The starting design is an antibody Fv modelled against an IS200/IS605 family transposase from Oscillatoriophycideae, where it sits mainly on loops. Every structure and outcome here is a computational prediction, and none comes from an assay.

Target: MARSLRAFAHSFCSIQIHMVFVTKYRHPVLTEQIESDLIELCRSICAKNRSYLIEAKADLEMKDHLHLLIDLAPDVAVSKIANTMKTVTSREIRKRYGAELKPYYWKPVFWKRGYCAVSGGGASLEVIKSYIQSQGKDD

Starting design: VH: QVQLVQSGAEVKKPGSSVKVSCKASGYTFTDYVMHWVRQAPGQGLEWIGVIDPEEDTPAYNQKFKGRATITADKSTSTAYMELSSLRSEDTAVYYCARALSDFDDTLFAMGVWGQGTLVTVSS VL: QIQLTQSPSSLSASVGDRVTITCSASSSVKYMYWYQQKPGKAPKAWIYKTNKLVSGVPSRFSGSGSGTDYTLTISSLQPEDFATYYCQQVSSPSLTFGGGTKVEIK

Numbering is sequential along each chain. In CDR-H2, heavy-chain D52, E54 and E55 form salt bridges with target K24. CDR-H3 meets target Y25, W106 and the C-terminal tail, while light-chain S92 rests against target P103.

## Heavy-chain T57A

Q: What does heavy-chain T57A do in CDR-H2?

A: It is predicted to stabilize the complex, and this becomes the working design. Alanine keeps both the backbone hydrogen bond to target W106 and the contact with K107. The threonine side chain seems dispensable, though the contacts do not explain the gain.

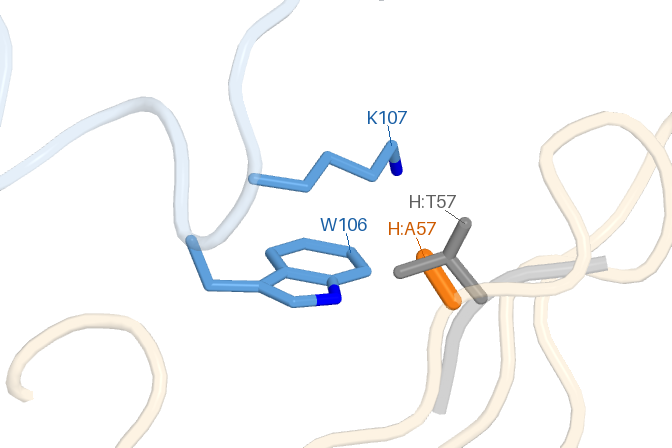
Heavy-chain T57A beside target W106 and K107, with the old side chain gray, the new one orange and target residues blue. Only one of the repeated predictions is pictured each time, with dashes for its possible hydrogen bonds; the text goes by what most predictions agree on, which may be fewer bonds.

## Heavy-chain D102Y

Q: How does heavy-chain D102Y fare in CDR-H3?

A: It is about level by the score and is not kept. Aspartate touches only target G136, whereas tyrosine also reaches Y25 and K112 and hydrogen-bonds to the Y25 backbone. Heavy-chain D104 gains a hydrogen bond to target H27. Extra contacts alone need not improve a design.

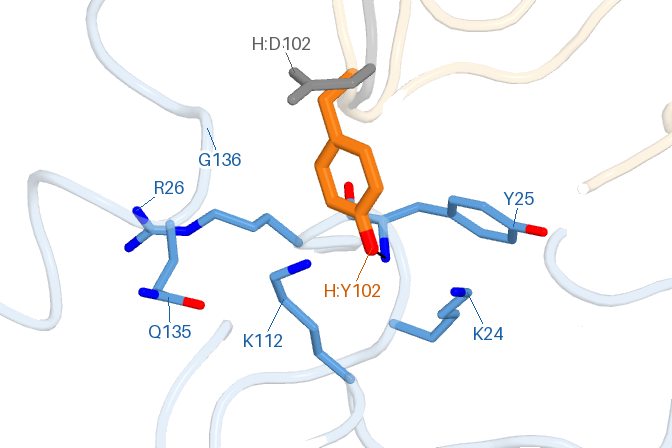
Heavy-chain D102Y with target Y25, K112 and G136.

## Heavy-chain E55Y

Q: What if heavy-chain E55Y replaces a CDR-H2 acid with a ring?

A: This design is far less likely to bind, by the model, and is set aside. Glutamate forms salt bridges with target K24 and R113, while the tyrosine variant cannot be placed reliably. Losing the charge between two basic residues is the likely cause.

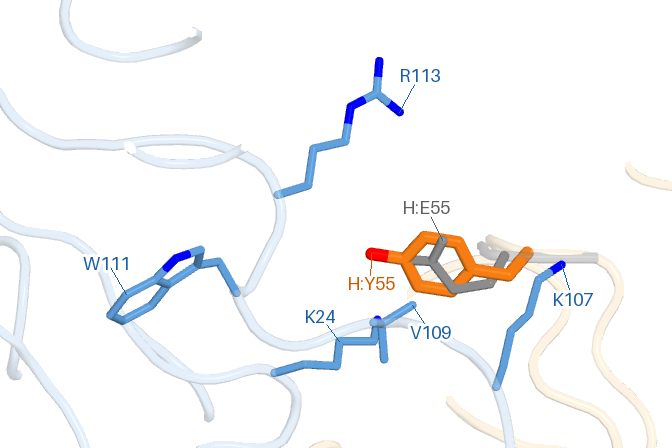
Heavy-chain E55Y with target K24, K107, V109 and R113.

## Heavy-chain D102M/light-chain S92Y

Q: What comes of heavy-chain D102M/light-chain S92Y, in CDR-H3 and CDR-L3?

A: The pair is expected to help, and both changes join the working design. Methionine lies against target Y25, where aspartate touched G136. Tyrosine gives up serine's hydrogen bond to the target P103 backbone but packs against both P103 and W106. Elsewhere, heavy-chain D104 hydrogen-bonds to target H27, and heavy-chain K74 no longer sits near the like charge of target R113. Better covering of the target's aromatic rings may explain the gain, but neither change can be credited alone.

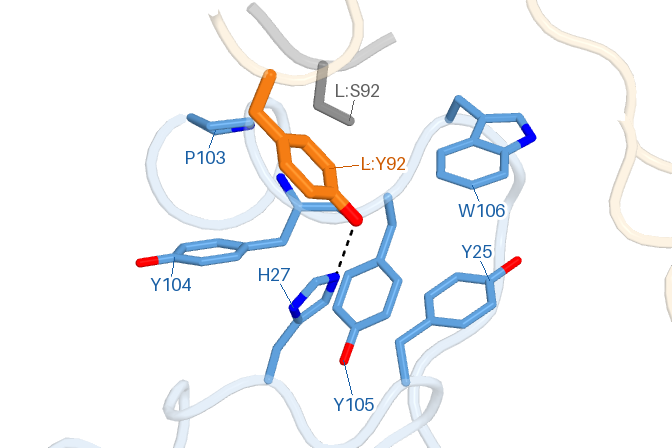
Light-chain S92Y with target P103, Y104 and W106.

## Heavy-chain D56G

Q: Does heavy-chain D56G, in CDR-H2, make a difference?

A: It is predicted to destabilize the complex greatly, so aspartate stays. Neither residue makes a lasting contact with the target, so the contacts offer no explanation. Glycine may loosen the loop that presents the neighbouring acids to target K24.

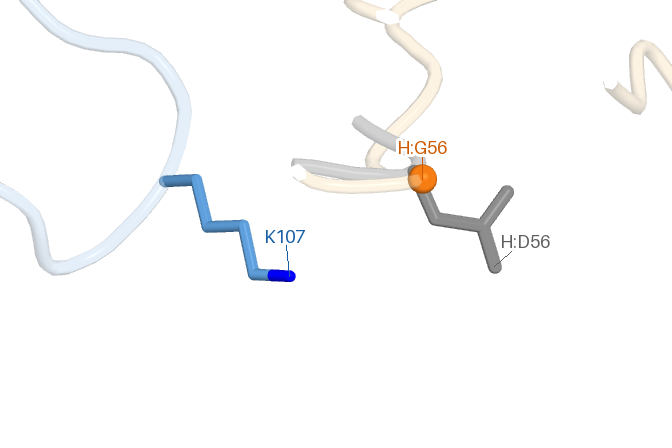
Heavy-chain D56G with target K107.

## Heavy-chain D52F

Q: How does CDR-H2 respond to heavy-chain D52F?

A: The design is far inferior by the score and is dropped. Aspartate forms a salt bridge with target K24 and a hydrogen bond with Y25. Phenylalanine can supply neither, which may be why the model finds no dependable binding arrangement.

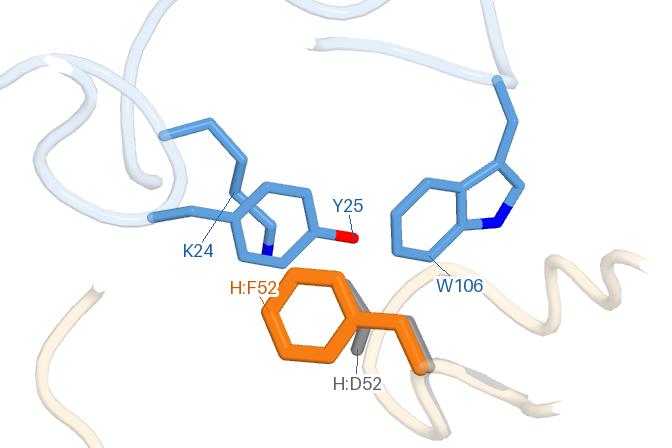
Heavy-chain D52F, laid onto the earlier design's pose, with target K24, Y25 and W106.

## Heavy-chain E55W

Q: What does tryptophan do in CDR-H2, as heavy-chain E55W?

A: The change is expected to hurt badly and is not kept. Glutamate pairs with target K24 and R113 and makes a backbone hydrogen bond to K107. With tryptophan, the docking is uncertain. Both aromatic replacements fare alike, suggesting that bulk cannot substitute for negative charge here.

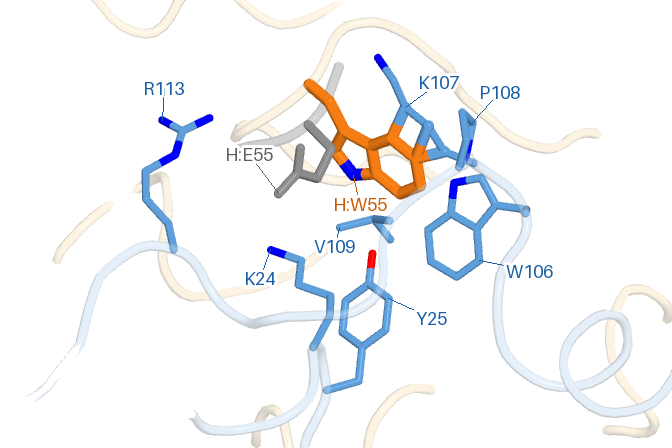
Heavy-chain E55W with target K24, K107 and R113.

## Heavy-chain A57I/A59K

Q: What happens when heavy-chain A57I/A59K enlarges two CDR-H2 residues?

A: By the model, binding becomes much less likely, and both alanines stay. Isoleucine still touches target K107 and lysine still touches target W106, but the backbone hydrogen bond from heavy-chain position 57 to W106 disappears. Crowding, or positive charge near target K107, could be responsible. The two changes cannot be separated.

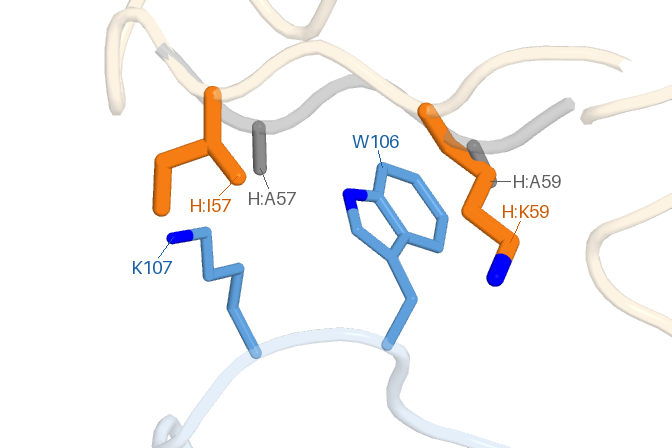
Heavy-chain A57I/A59K with target W106 and K107.

## Heavy-chain Y32D/light-chain Y92L

Q: What follows from heavy-chain Y32D/light-chain Y92L, in CDR-H1 and CDR-L3?

A: Together they are predicted to destabilize the complex severely, and neither is kept. Heavy-chain Y32 only grazes target K137, and aspartate there holds no consistent contact. The light-chain leucine keeps target P103 but loses W106. That lost aromatic packing is a plausible cause, although either change could contribute.

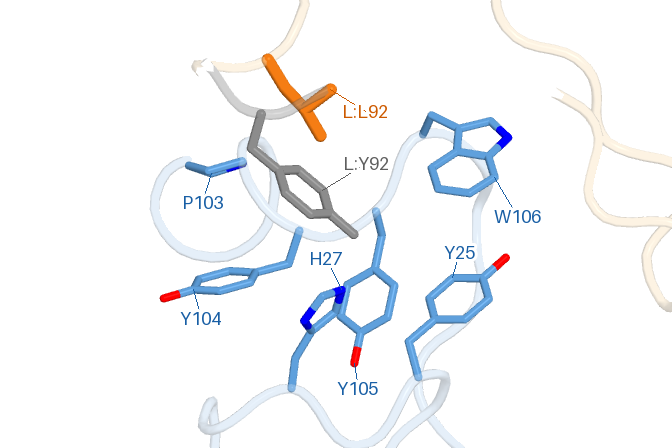
Light-chain Y92L with target P103 and W106.

## Heavy-chain L107K

Q: How does a positive charge in CDR-H3, heavy-chain L107K, compare?

A: It is inferior by the score, so leucine remains. Lysine keeps leucine's contacts with target Y25 and W106 and adds a hydrogen bond to H27. However, heavy-chain D104 loses target H27, heavy-chain M102 loses target Y25, and heavy-chain K74 again approaches target R113. New contacts from heavy-chain Y32 and F103 apparently do not compensate. A nonpolar residue probably suits these two target rings better.

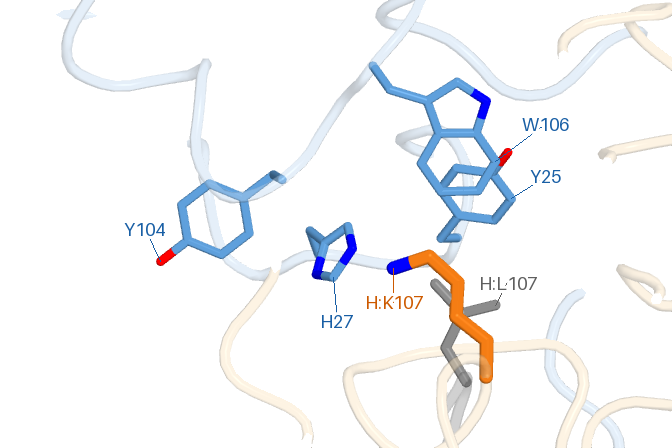
Heavy-chain L107K with target Y25, H27 and W106.

## Heavy-chain D52M

Q: What about a flexible side chain in CDR-H2, with heavy-chain D52M?

A: This is expected to hurt greatly, and the working design stands. Aspartate's bonds to target K24 and Y25 give way to a complex with no trustworthy orientation. Since methionine and phenylalanine fare similarly, the position probably needs its short, charged side chain.

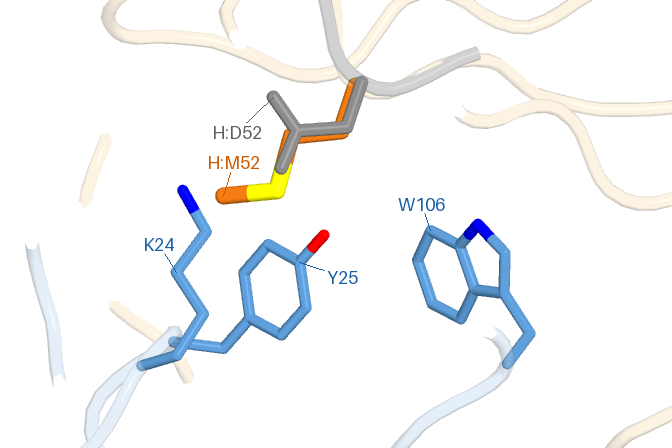
Heavy-chain D52M, laid onto the earlier design's pose, with target K24, Y25 and W106.

## Heavy-chain F103I

Q: What is the effect of heavy-chain F103I in CDR-H3?

A: The design is more likely to bind, by the model, and becomes the working design. Phenylalanine contacts target R26, G136 and K137, while isoleucine keeps only R26 and G136. A compact side chain may fit more easily between the target's loop and tail, though the contacts alone do not show why.

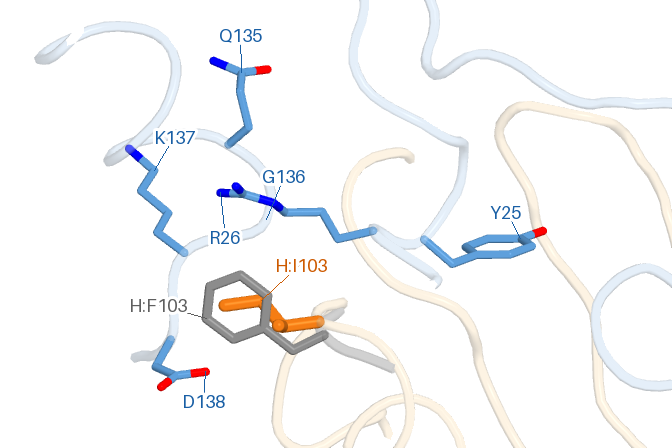
Heavy-chain F103I with target R26, G136 and K137.

## Heavy-chain L100T

Q: Where does heavy-chain L100T, also in CDR-H3, leave the design?

A: It is predicted to destabilize the complex and is not adopted. Leucine brushes target D139, and threonine brushes D138 and D139. Heavy-chain D104 also loses its contact with target P28, hinting that leucine supports the shape of CDR-H3.

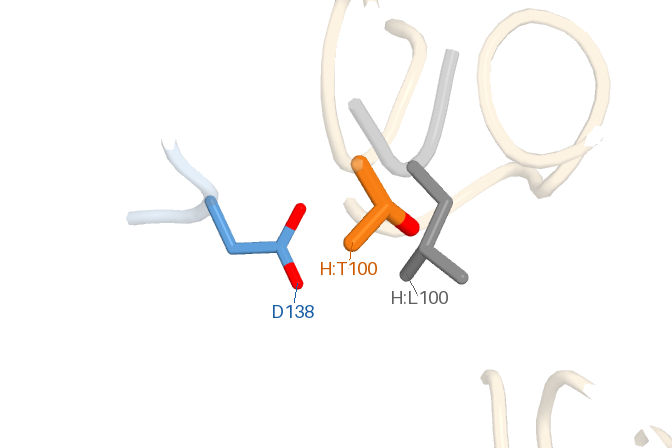
Heavy-chain L100T with target D138.

## Heavy-chain F108Y

Q: What does an added hydroxyl, heavy-chain F108Y, do in CDR-H3?

A: Predicted binding is essentially unchanged, and phenylalanine stays. Either ring lies against target W106, and the hydroxyl finds no new partner on the target.

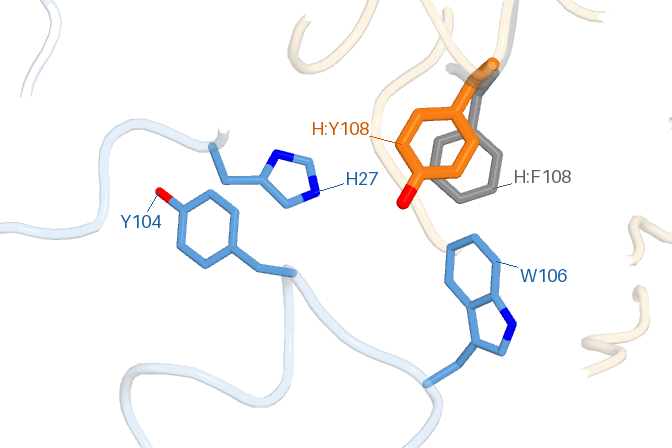
Heavy-chain F108Y with target H27, Y104 and W106.

## Heavy-chain D104L

Q: How does heavy-chain D104L play out in CDR-H3?

A: By the score it is far inferior, and it is discarded. Aspartate pairs backbone to backbone with target Y25, hydrogen-bonds to H27, and nestles against H27 and P28. The leucine variant has no reliable placement, perhaps because its side chain cannot make a polar contact.

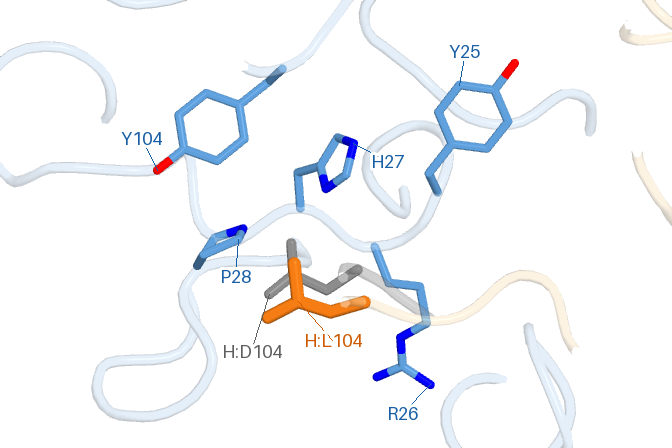
Heavy-chain D104L with target Y25, H27 and P28.

## Heavy-chain D104W

Q: What does heavy-chain D104W do at the same position?

A: It is expected to hurt, though less than leucine, and aspartate is retained. Tryptophan preserves the backbone pairing with target Y25 and the packing against H27 and P28. It trades the hydrogen bond to target H27 for one to the R26 backbone. Hydrogen bonding may soften the loss, but aspartate's bond to H27 appears preferable.

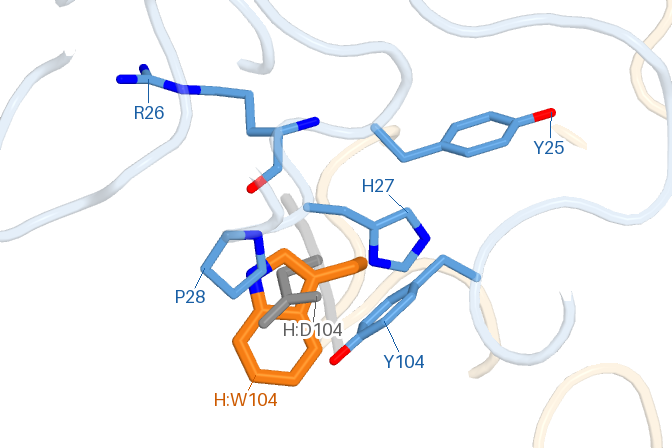
Heavy-chain D104W with target Y25, R26, H27 and P28.

## The resulting design

The best design carries heavy-chain T57A/D102M/F103I and light-chain S92Y. It is far superior to the start by the score, and its interface is predicted with moderate confidence.

Final design: VH: QVQLVQSGAEVKKPGSSVKVSCKASGYTFTDYVMHWVRQAPGQGLEWIGVIDPEEDAPAYNQKFKGRATITADKSTSTAYMELSSLRSEDTAVYYCARALSMIDDTLFAMGVWGQGTLVTVSS VL: QIQLTQSPSSLSASVGDRVTITCSASSSVKYMYWYQQKPGKAPKAWIYKTNKLVSGVPSRFSGSGSGTDYTLTISSLQPEDFATYYCQQVSYPSLTFGGGTKVEIK

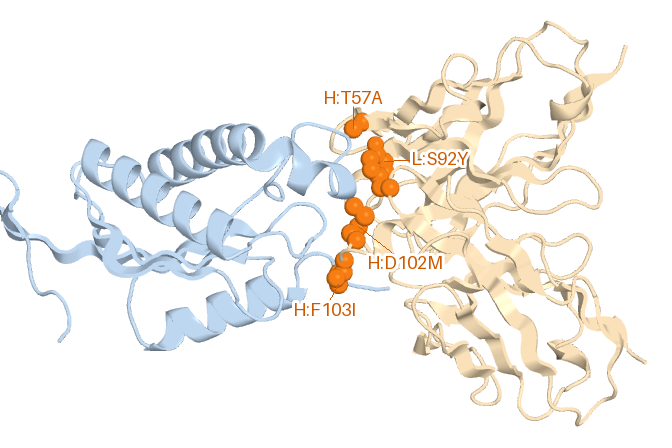
The whole final complex, with the target pale blue, the binder pale orange and side chains that differ from the start as orange spheres.

The predictions favor acids facing target K24 and R113. Heavy-chain D52 and E55 appear central, and E54, which is never varied, joins them. In CDR-H3, they favor heavy-chain D104 against target Y25, H27 and P28, while the unvaried heavy-chain R98 pairs with target D139.

Around target Y25, P103 and W106, the model prefers nonpolar or aromatic side chains: heavy-chain L107, phenylalanine or tyrosine at heavy-chain 108, and heavy-chain M102 together with light-chain Y92. It also prefers compact residues at heavy-chain A57, A59 and I103.

By these predictions, a binder should avoid hydrophobic replacements for the key acids, lysine at heavy-chain 107, and enlarging heavy-chain 57 and 59 together. It should also keep heavy-chain D56 and L100, which may support their loops despite making little or no contact with the target.